The target is a peptidase S24/S26A/S26B/S26C domain-containing protein from Sutterella.

Target sequence: MTPSPAPDELKPQSSVRRRMGLVCRNTHRYQLVRLSLFAGCGFPSPAADCRDERVTLDQILVRRPLSSFLIEVDGDAMADAGILAGDILVIDRSAEQRSGSIVLASYLGEFVVRRLRFDAKGKPELHAENSQYRTAVIRPREGDQFDIEGVAVGLTRELT

Starting nanobody, numbered sequentially rather than by an antibody scheme: QVQLVESGGGLVQAGGSLRLSCAASGSTISTNSIGWYRQAPGKQRELVAAIMRAGWITYADSVKGRFTISRDNAKNTVYLQMNSLKPGDTAVYYCNLRISEYLRLTDYWGQGTQVTVSS

This is the structural model for those sequences.
């Protein structure tokens, strides 16, 4: 017996516009200066106190490149968490999945980006963070197609 | 190459028990979703039990309380302990390993093992 057609609440819109691919190792050619200003509350610190480093964006955002990949976000389910359509998320498959983590999950054949919570019985819940969203919480039932694909650990957004 | 080798099926009288095993090679079960499906003649294949990659365990309602899924990550093997078997549990039982590679979901299946429960 096939499942009944799901209402919009049971089969959410995908949060993934496209897979961006693996985190590439070749970004080492384009390094940026990271300026650290911890002690600069009143004065610019001397170079010894604000140690300039040359880094790539992947060195800042990607702790485990071999377990990480990029997605482009579609939709606005996490807008109140600052994740907008078109953003590029770093998804780490090996990162610990804690209550409060933003995760990429597969649910009923769709990929969604949500805040992970657990109920009193330890069952996972996927929370949208958008005050205008009708489907605020996905609570996978027994037998539903559901898994956590990884934890969102970084985000980039082009501002132009 | 991913391979799944099932064992433990057979004929058993109602009320009896069987333990199915599925040894995986070519991929690690601890980082993927692994579980058991079954298909009776003329019916669609249905989920019986699975351990999701995040560690969450799910059971079909028809087997909850009677079947227990477990795994041994060191042996790369998943088990299904089936107790209090009923004639309605008669089916071919398939091991499934679902691998997600950057949102490309690929399912691997064993050849299946017949479980027959006689009254």
């Amino acid at each position: 017996m096939t499942p009944s057609p799901a209402p919009d609440e049971l089969k959410p819109q995908s949060s993934v516009r496209r897979r961006m691919g693996l985190v590439c190792r070749n970004t080492h050619r384009y390094q940026l200066v990271r300026l650290s200003l911890f002690a600069g509350c009143g004065f610019p610190s001397p170079a010894a106190d604000c140690r300039d480093e040359r880094v790539t964006l992947d060195q800042i955002l990607v702790r485990r490149p071999l377990s990480s990949f990029l997605i482009e976000v579609d939709g606005d389910a996490m807008a109140d968490a600052g994740i907008l359509a078109g953003d590029i998320l770093v998804i780490d498959r090996s990162a610990e999945q804690r209550s409060g983590s933003i995760v990429l999950a597969s649910y009923l054949g769709e990929f969604v980006v949500r805040r992970l919570r657990f109920d009193a019985k330890g069952k996972p819940e996927l929370h949208a963070e958008n005050s205008q969203y009708r489907t605020a919480v996905i609570r996978p039932r027994e037998g539903d197609q559901f898994d956590i694909e990884g934890v969102a650990v970084g985000l980039t957004r082009e501002l132009t | 190459q991913v391979q799944l080798v099932e064992s433990g099926g057979g004929l058993v009288q109602a009320g009896g028990s069987l333990r199915l095993s599925c040894a995986a090679s070519g991929s690690t079960i601890s980082t993927n979703s692994i579980g058991w499906y079954r298909q009776a003649p003329g019916k669609q294949r249905e989920l019986v039990a699975a351990i999701m990659r995040a560690g969450w365990i799910t059971y079909a309602d028809s087997v909850k309380g009677r079947f227990t899924i477990s795994r041994d990550n060191a042996k790369n093997t998943v088990y299904l302990q089936m107790n209090s078997l009923k004639p309605g549990d008669t089916a071919v039982y398939y091991c499934n390993l679902r691998i997600s590679e950057y949102l490309r979901l690929t399912d691997y299946w064993g050849q299946g093992t017949q479980v027959t429960v006689s009254s």

All structures here are computed, and every outcome comes from comparing predicted interfaces, not from measurement.

## Step 1: positions 54 and 102

Q: What comes of A to V at position 54 in CDR2, together with Y to L at position 102 in CDR3?

A: Predicted binding is greatly improved, and this becomes the working design. The starting nanobody has no reliable placement on the target. Now V54 rests against target Q97 and I148, and L102 against target G21, L22 and F69. Aliphatic side chains plausibly suit these largely nonpolar patches, but neither edit can be credited alone.

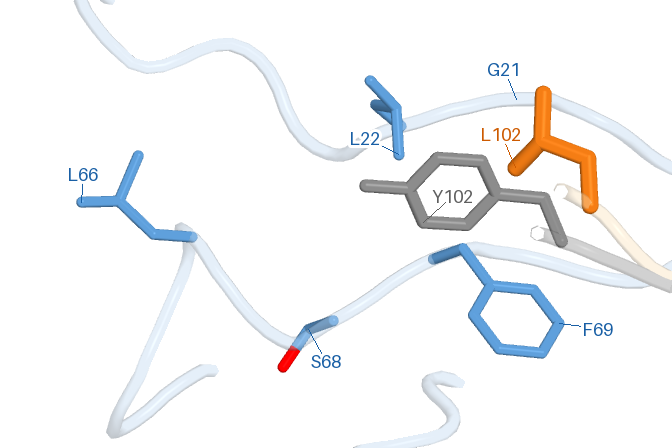
Y to L at position 102, with the old side chain gray, the new one orange, and target residues including G21, L22 and F69 blue. Here and below, any dashes link polar atoms that lie close in one sampled model; some don't hold up in repeat predictions, and the text doesn't count them.

## Step 2: position 98

Q: What does R to M at position 98, in CDR3, do?

A: It is predicted to be very harmful and is dropped. R98 only grazes target Q145, yet with methionine the nanobody has no convincing pose. The lost charge may matter, though that slight contact does not explain the result.

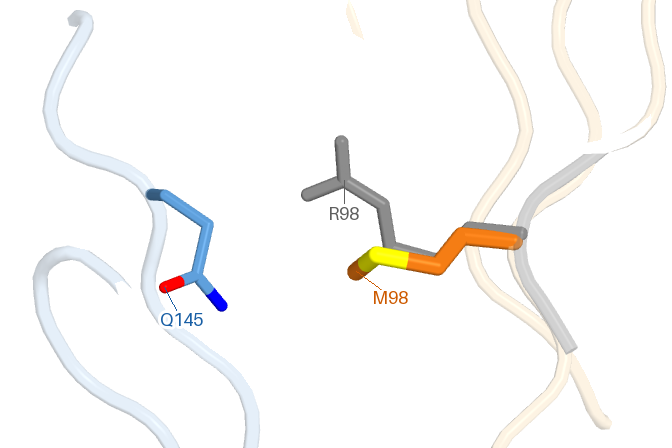
R to M at position 98, beside target Q145.

## Step 3: position 103

Q: How does L to Y at position 103, in CDR3, fare?

A: Predicted binding is sharply reduced, so leucine stays. L103 nestles among target V16, R19, F69, L104, F111 and E149, and its backbone hydrogen-bonds to R19. Tyrosine leaves the pose uncertain, perhaps because its larger, polar-tipped ring does not fit this mostly hydrophobic pocket.

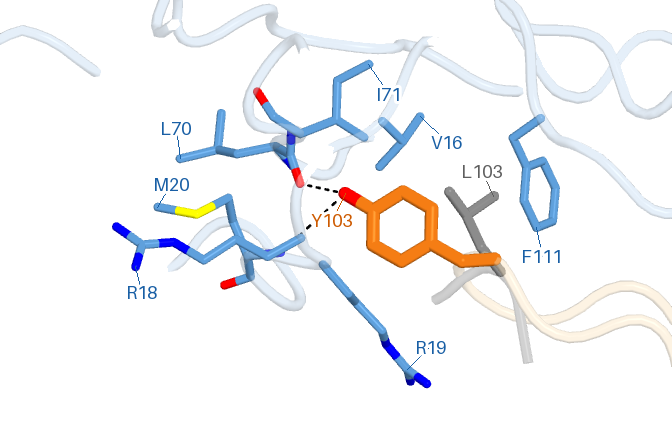
L to Y at position 103, with target residues including V16, R19 and F111.

## Step 4: position 28

Q: What is the effect of T to S at position 28, in CDR1?

A: The edit is predicted to be harmless, but is not carried forward. Neither residue makes lasting contact with the target, which is probably why losing a methyl group matters so little.

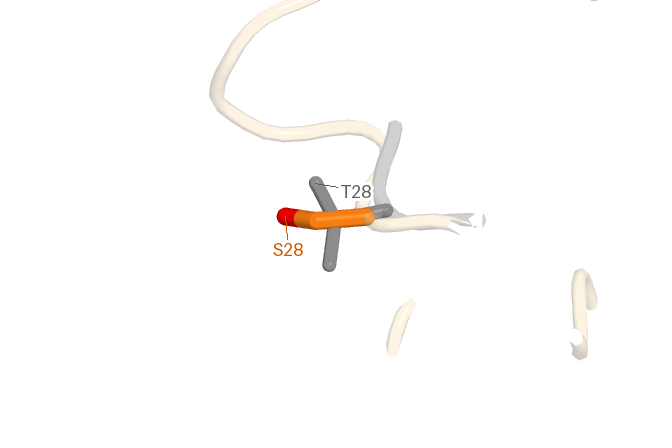
T to S at position 28, with no target residue near enough to draw.

## Step 5: positions 54 and 98

Q: What about V to T at position 54 with R to H at position 98?

A: Together they are predicted to be very harmful, and neither is kept. No dependable pose remains. Threonine puts a hydroxyl where valine meets target Q97 and I148, while histidine is shorter than arginine and mostly uncharged. Either edit could be responsible.

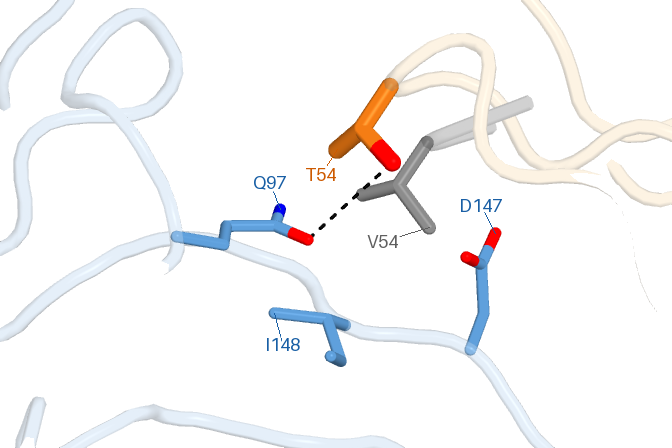
V to T at position 54, near target Q97, D147 and I148.

## Step 6: position 103

Q: What happens with L to G at position 103?

A: Predicted binding is greatly reduced, and the edit is discarded. Glycine removes the side chain lying against target V16, F69, L104 and F111, and the nanobody can no longer be placed reliably. Taken with tyrosine, this suggests a pocket that needs filling by something of about leucine's size.

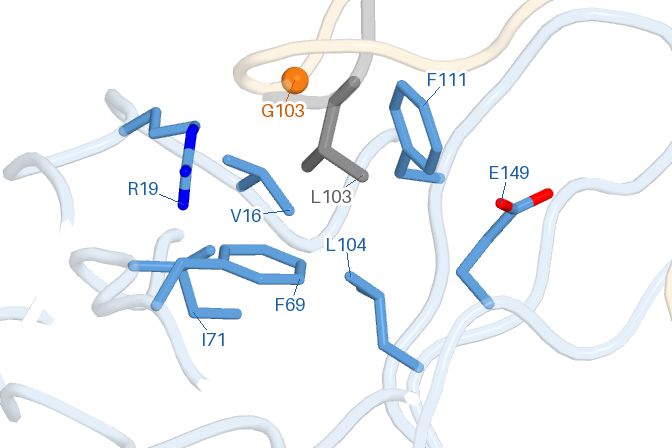
L to G at position 103, among target residues including V16, F69, L104 and F111.

## Step 7: position 52

Q: How does the design respond to M to H at position 52, in CDR2?

A: Histidine is predicted to be very harmful, so M52 remains. Methionine lies against target F146 and D147, whereas histidine yields no settled pose. A flexible, nonpolar chain may fit beside the phenylalanine better than a rigid, polar ring.

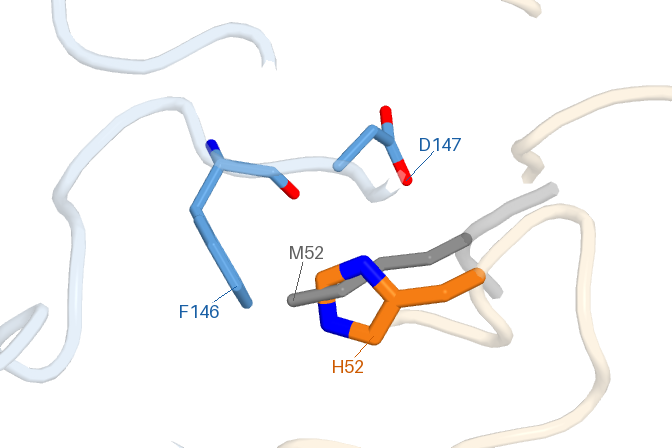
M to H at position 52, next to target F146 and D147.

## Step 8: positions 98 and 100

Q: What follows from R to H at position 98 plus S to T at position 100, both in CDR3?

A: Predicted binding is steeply reduced, and both are dropped. In the working design, S100 hydrogen-bonds to target E149 and R98 brushes target Q145; the variant has no clear placement. Threonine's methyl might crowd that bond, but the histidine, shared with step 5, could account for the loss by itself.

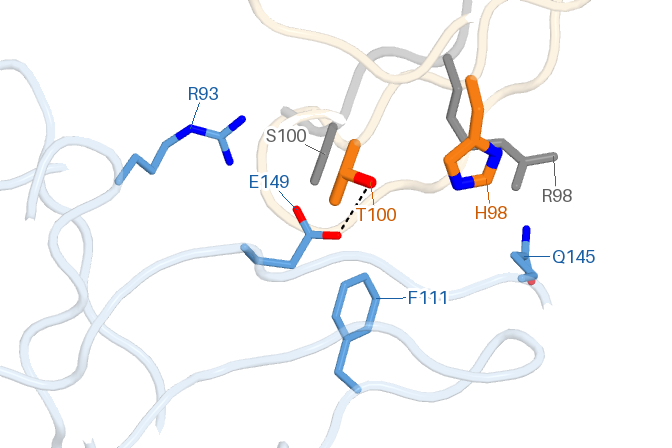
S to T at position 100 and R to H at position 98, with target R93, F111, Q145 and E149.

## Step 9: position 102

Q: What does L to I at position 102 change?

A: It is predicted to be harmful, so leucine is retained. Isoleucine keeps target F69 and gains packing and a backbone hydrogen bond with target R19, but gives up G21 and L22. Binder L103 loses its own bond to R19 and its contact with target L104, and binder R53 stops packing against target R93.

Binder S100 gains a backbone hydrogen bond to R93, while binder D61 nears the like charge of target E142. Branching closer to the backbone seems to shift the loop at a net cost.

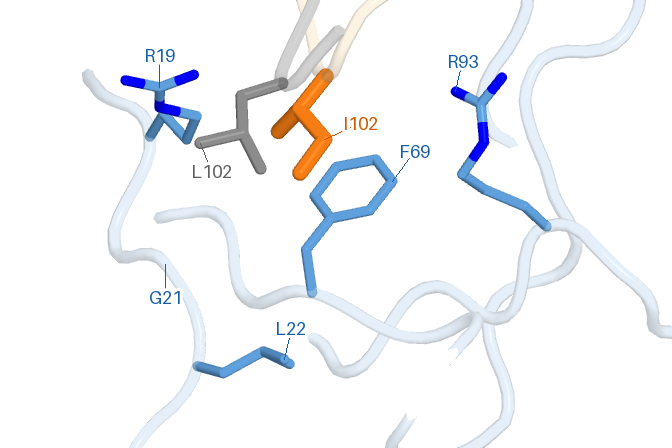
L to I at position 102, with target R19, G21, L22, F69 and R93.

## Step 10: position 58

Q: How does T to R at position 58, in CDR2, turn out?

A: Predicted binding is improved, and R58 joins the working design. Threonine hydrogen-bonds to target E142 and the backbone of G143. Arginine instead bonds to the backbone of target R141 and D144 and leans on F146. Its reach and multiple donors probably suit this loop's carbonyls.

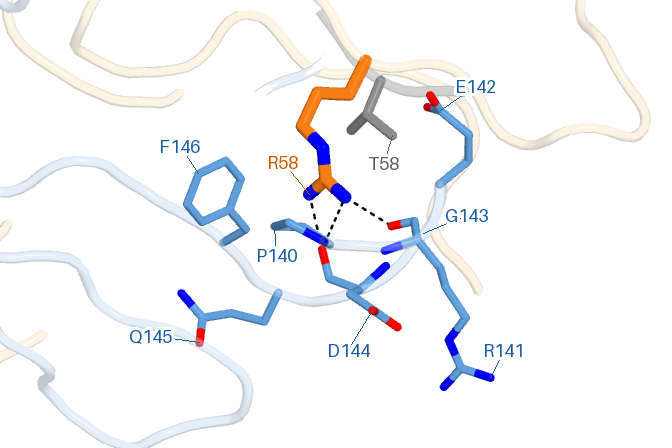
T to R at position 58, alongside target P140 through F146.

## Step 11: position 54

Q: What results from V to L at position 54?

A: This edit is predicted to be very harmful, and valine stays. The fit against target Q97 and I148 gives way to an uncertain pose. Both residues are hydrophobic, so shape is the likely cause: leucine is longer and branches farther from the backbone.

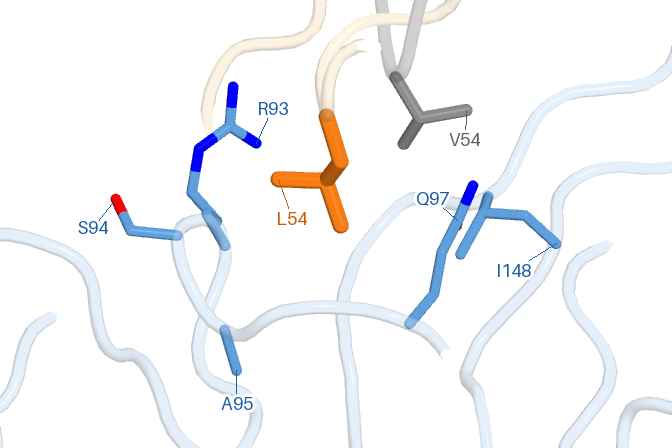
V to L at position 54, near target residues including R93, Q97 and I148.

## Step 12: position 98

Q: What about R to Y at position 98?

A: Predicted binding is greatly reduced, so R98 remains. Arginine only skims target Q145 and D147, yet tyrosine leaves no trustworthy pose. Every replacement so far lacks a full positive charge, suggesting that attraction to the acidic D147 matters.

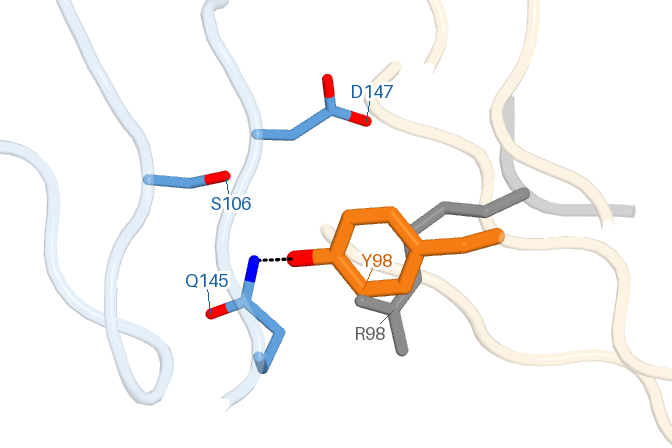
R to Y at position 98, with target S106, Q145 and D147.

## Step 13: position 59

Q: What does Y to L at position 59, in CDR2, do?

A: Predicted binding is essentially unchanged, and Y59 is kept. Tyrosine's faint contact with target E142 becomes a hydrogen bond from leucine's backbone. Binder R58 gains a bond to the backbone of E142, while framework L47 loses target G143. These shifts may cancel out.

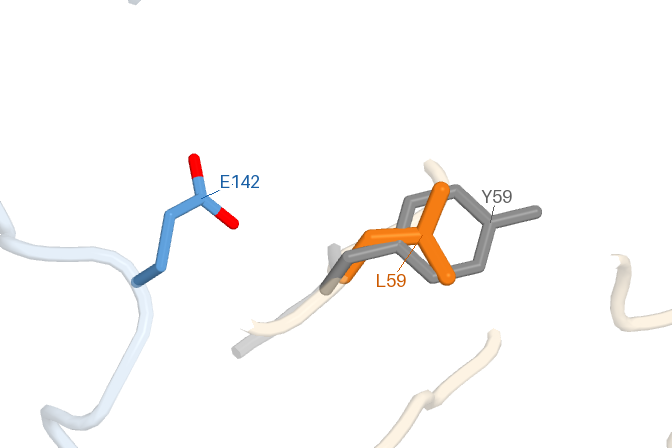
Y to L at position 59, beside target E142.

## Step 14: position 54

Q: How does V to I at position 54 fare?

A: Isoleucine is predicted to be harmless, though the working design keeps valine. Both sit against target Q97 and I148. Unlike leucine, both branch at the first side-chain carbon, which appears to be the shape this site accepts.

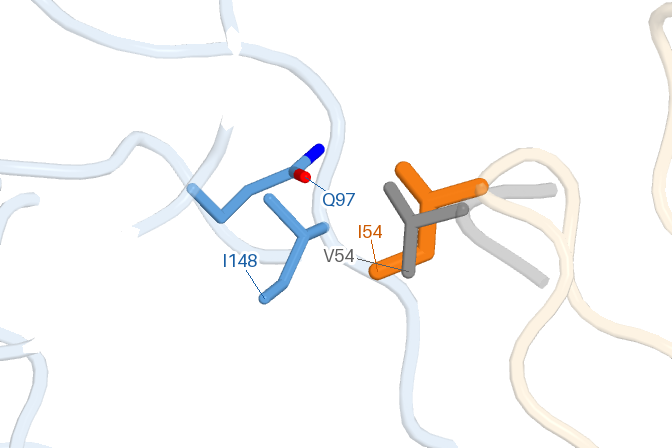
V to I at position 54, with target Q97 and I148.

## Step 15: positions 54 and 59

Q: What comes of V to M at position 54 with Y to N at position 59?

A: The pair is predicted to be very harmful and is set aside. Methionine keeps target I148 but trades Q97 for F118, and binder W56 loses its packing against target Q97, L116 and F118. Asparagine, like tyrosine, hardly reaches target E142. Methionine may be displacing the tryptophan, though the edits are not tested separately.

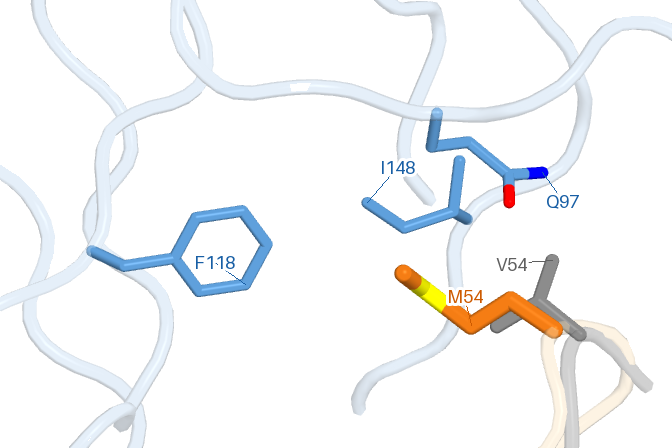
V to M at position 54, with target Q97, F118 and I148.

## Step 16: position 105

Q: What is the effect of L to I at position 105, in CDR3?

A: It is predicted to be helpful and enters the working design. Both residues contact target F111, so the local contacts do not explain the gain. Elsewhere, binder R98 forms a salt bridge with target D147, and binder R58 packs against target E142 and bonds to its backbone. The benefit may come from a subtle reseating of the nanobody.

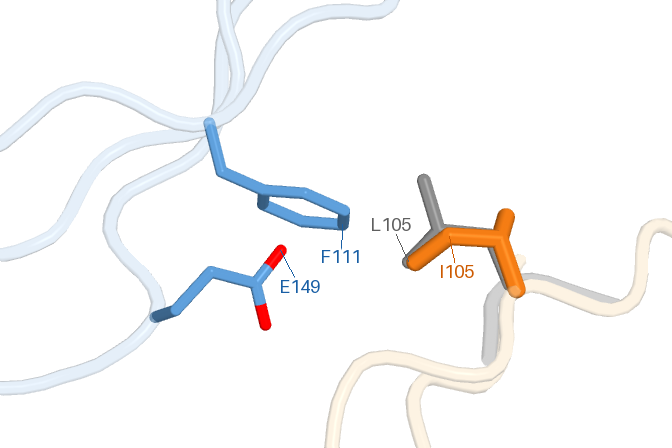
L to I at position 105, near target F111 and E149.

## The final design

The best design overall carries A to V at position 54, T to R at position 58, Y to L at position 102 and L to I at position 105. Its predicted binding is greatly improved over the start, and its interface is modelled with moderate confidence.

Final sequence: QVQLVESGGGLVQAGGSLRLSCAASGSTISTNSIGWYRQAPGKQRELVAAIMRVGWIRYADSVKGRFTISRDNAKNTVYLQMNSLKPGDTAVYYCNLRISELLRITDYWGQGTQVTVSS

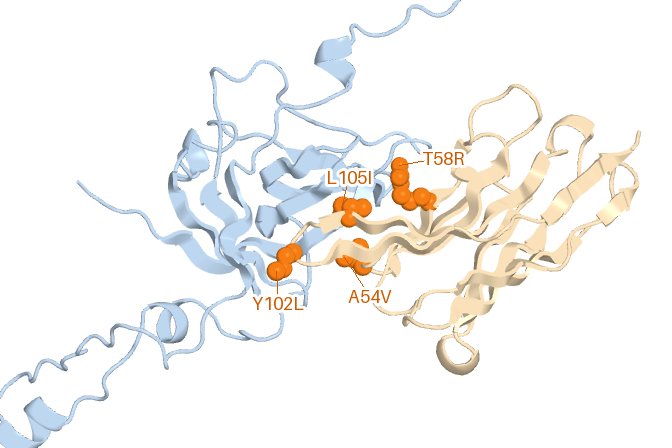
The whole final complex, with the target pale blue, the binder pale orange and side chains that differ from the start as orange spheres.

## What this target wants

In CDR3, the predictions favor aliphatic side chains of particular shapes: leucine at 102 against target G21, L22 and F69, leucine at 103 in the pocket around target F69, L104 and F111, and isoleucine at 105 on F111. Beside them, binder R98 pairs with target D147, and binder S100 hydrogen-bonds to target E149.

In CDR2, they favor methionine at 52 against target F146, valine or isoleucine at 54 against target Q97 and I148, and arginine at 58 to reach the backbone of target R141, E142 and D144. Binder R53 bonds to the target backbone at R93, I148 and E149, and binder W56 covers a hydrophobic patch including target L116, F118 and F146, although neither position is varied.

The predictions argue against removing the charge at 98, putting tyrosine or glycine at 103, or placing histidine at 52. Even leucine at 54 and isoleucine at 102 are disfavored, so at these sites a side chain's branching appears to matter along with its hydrophobicity.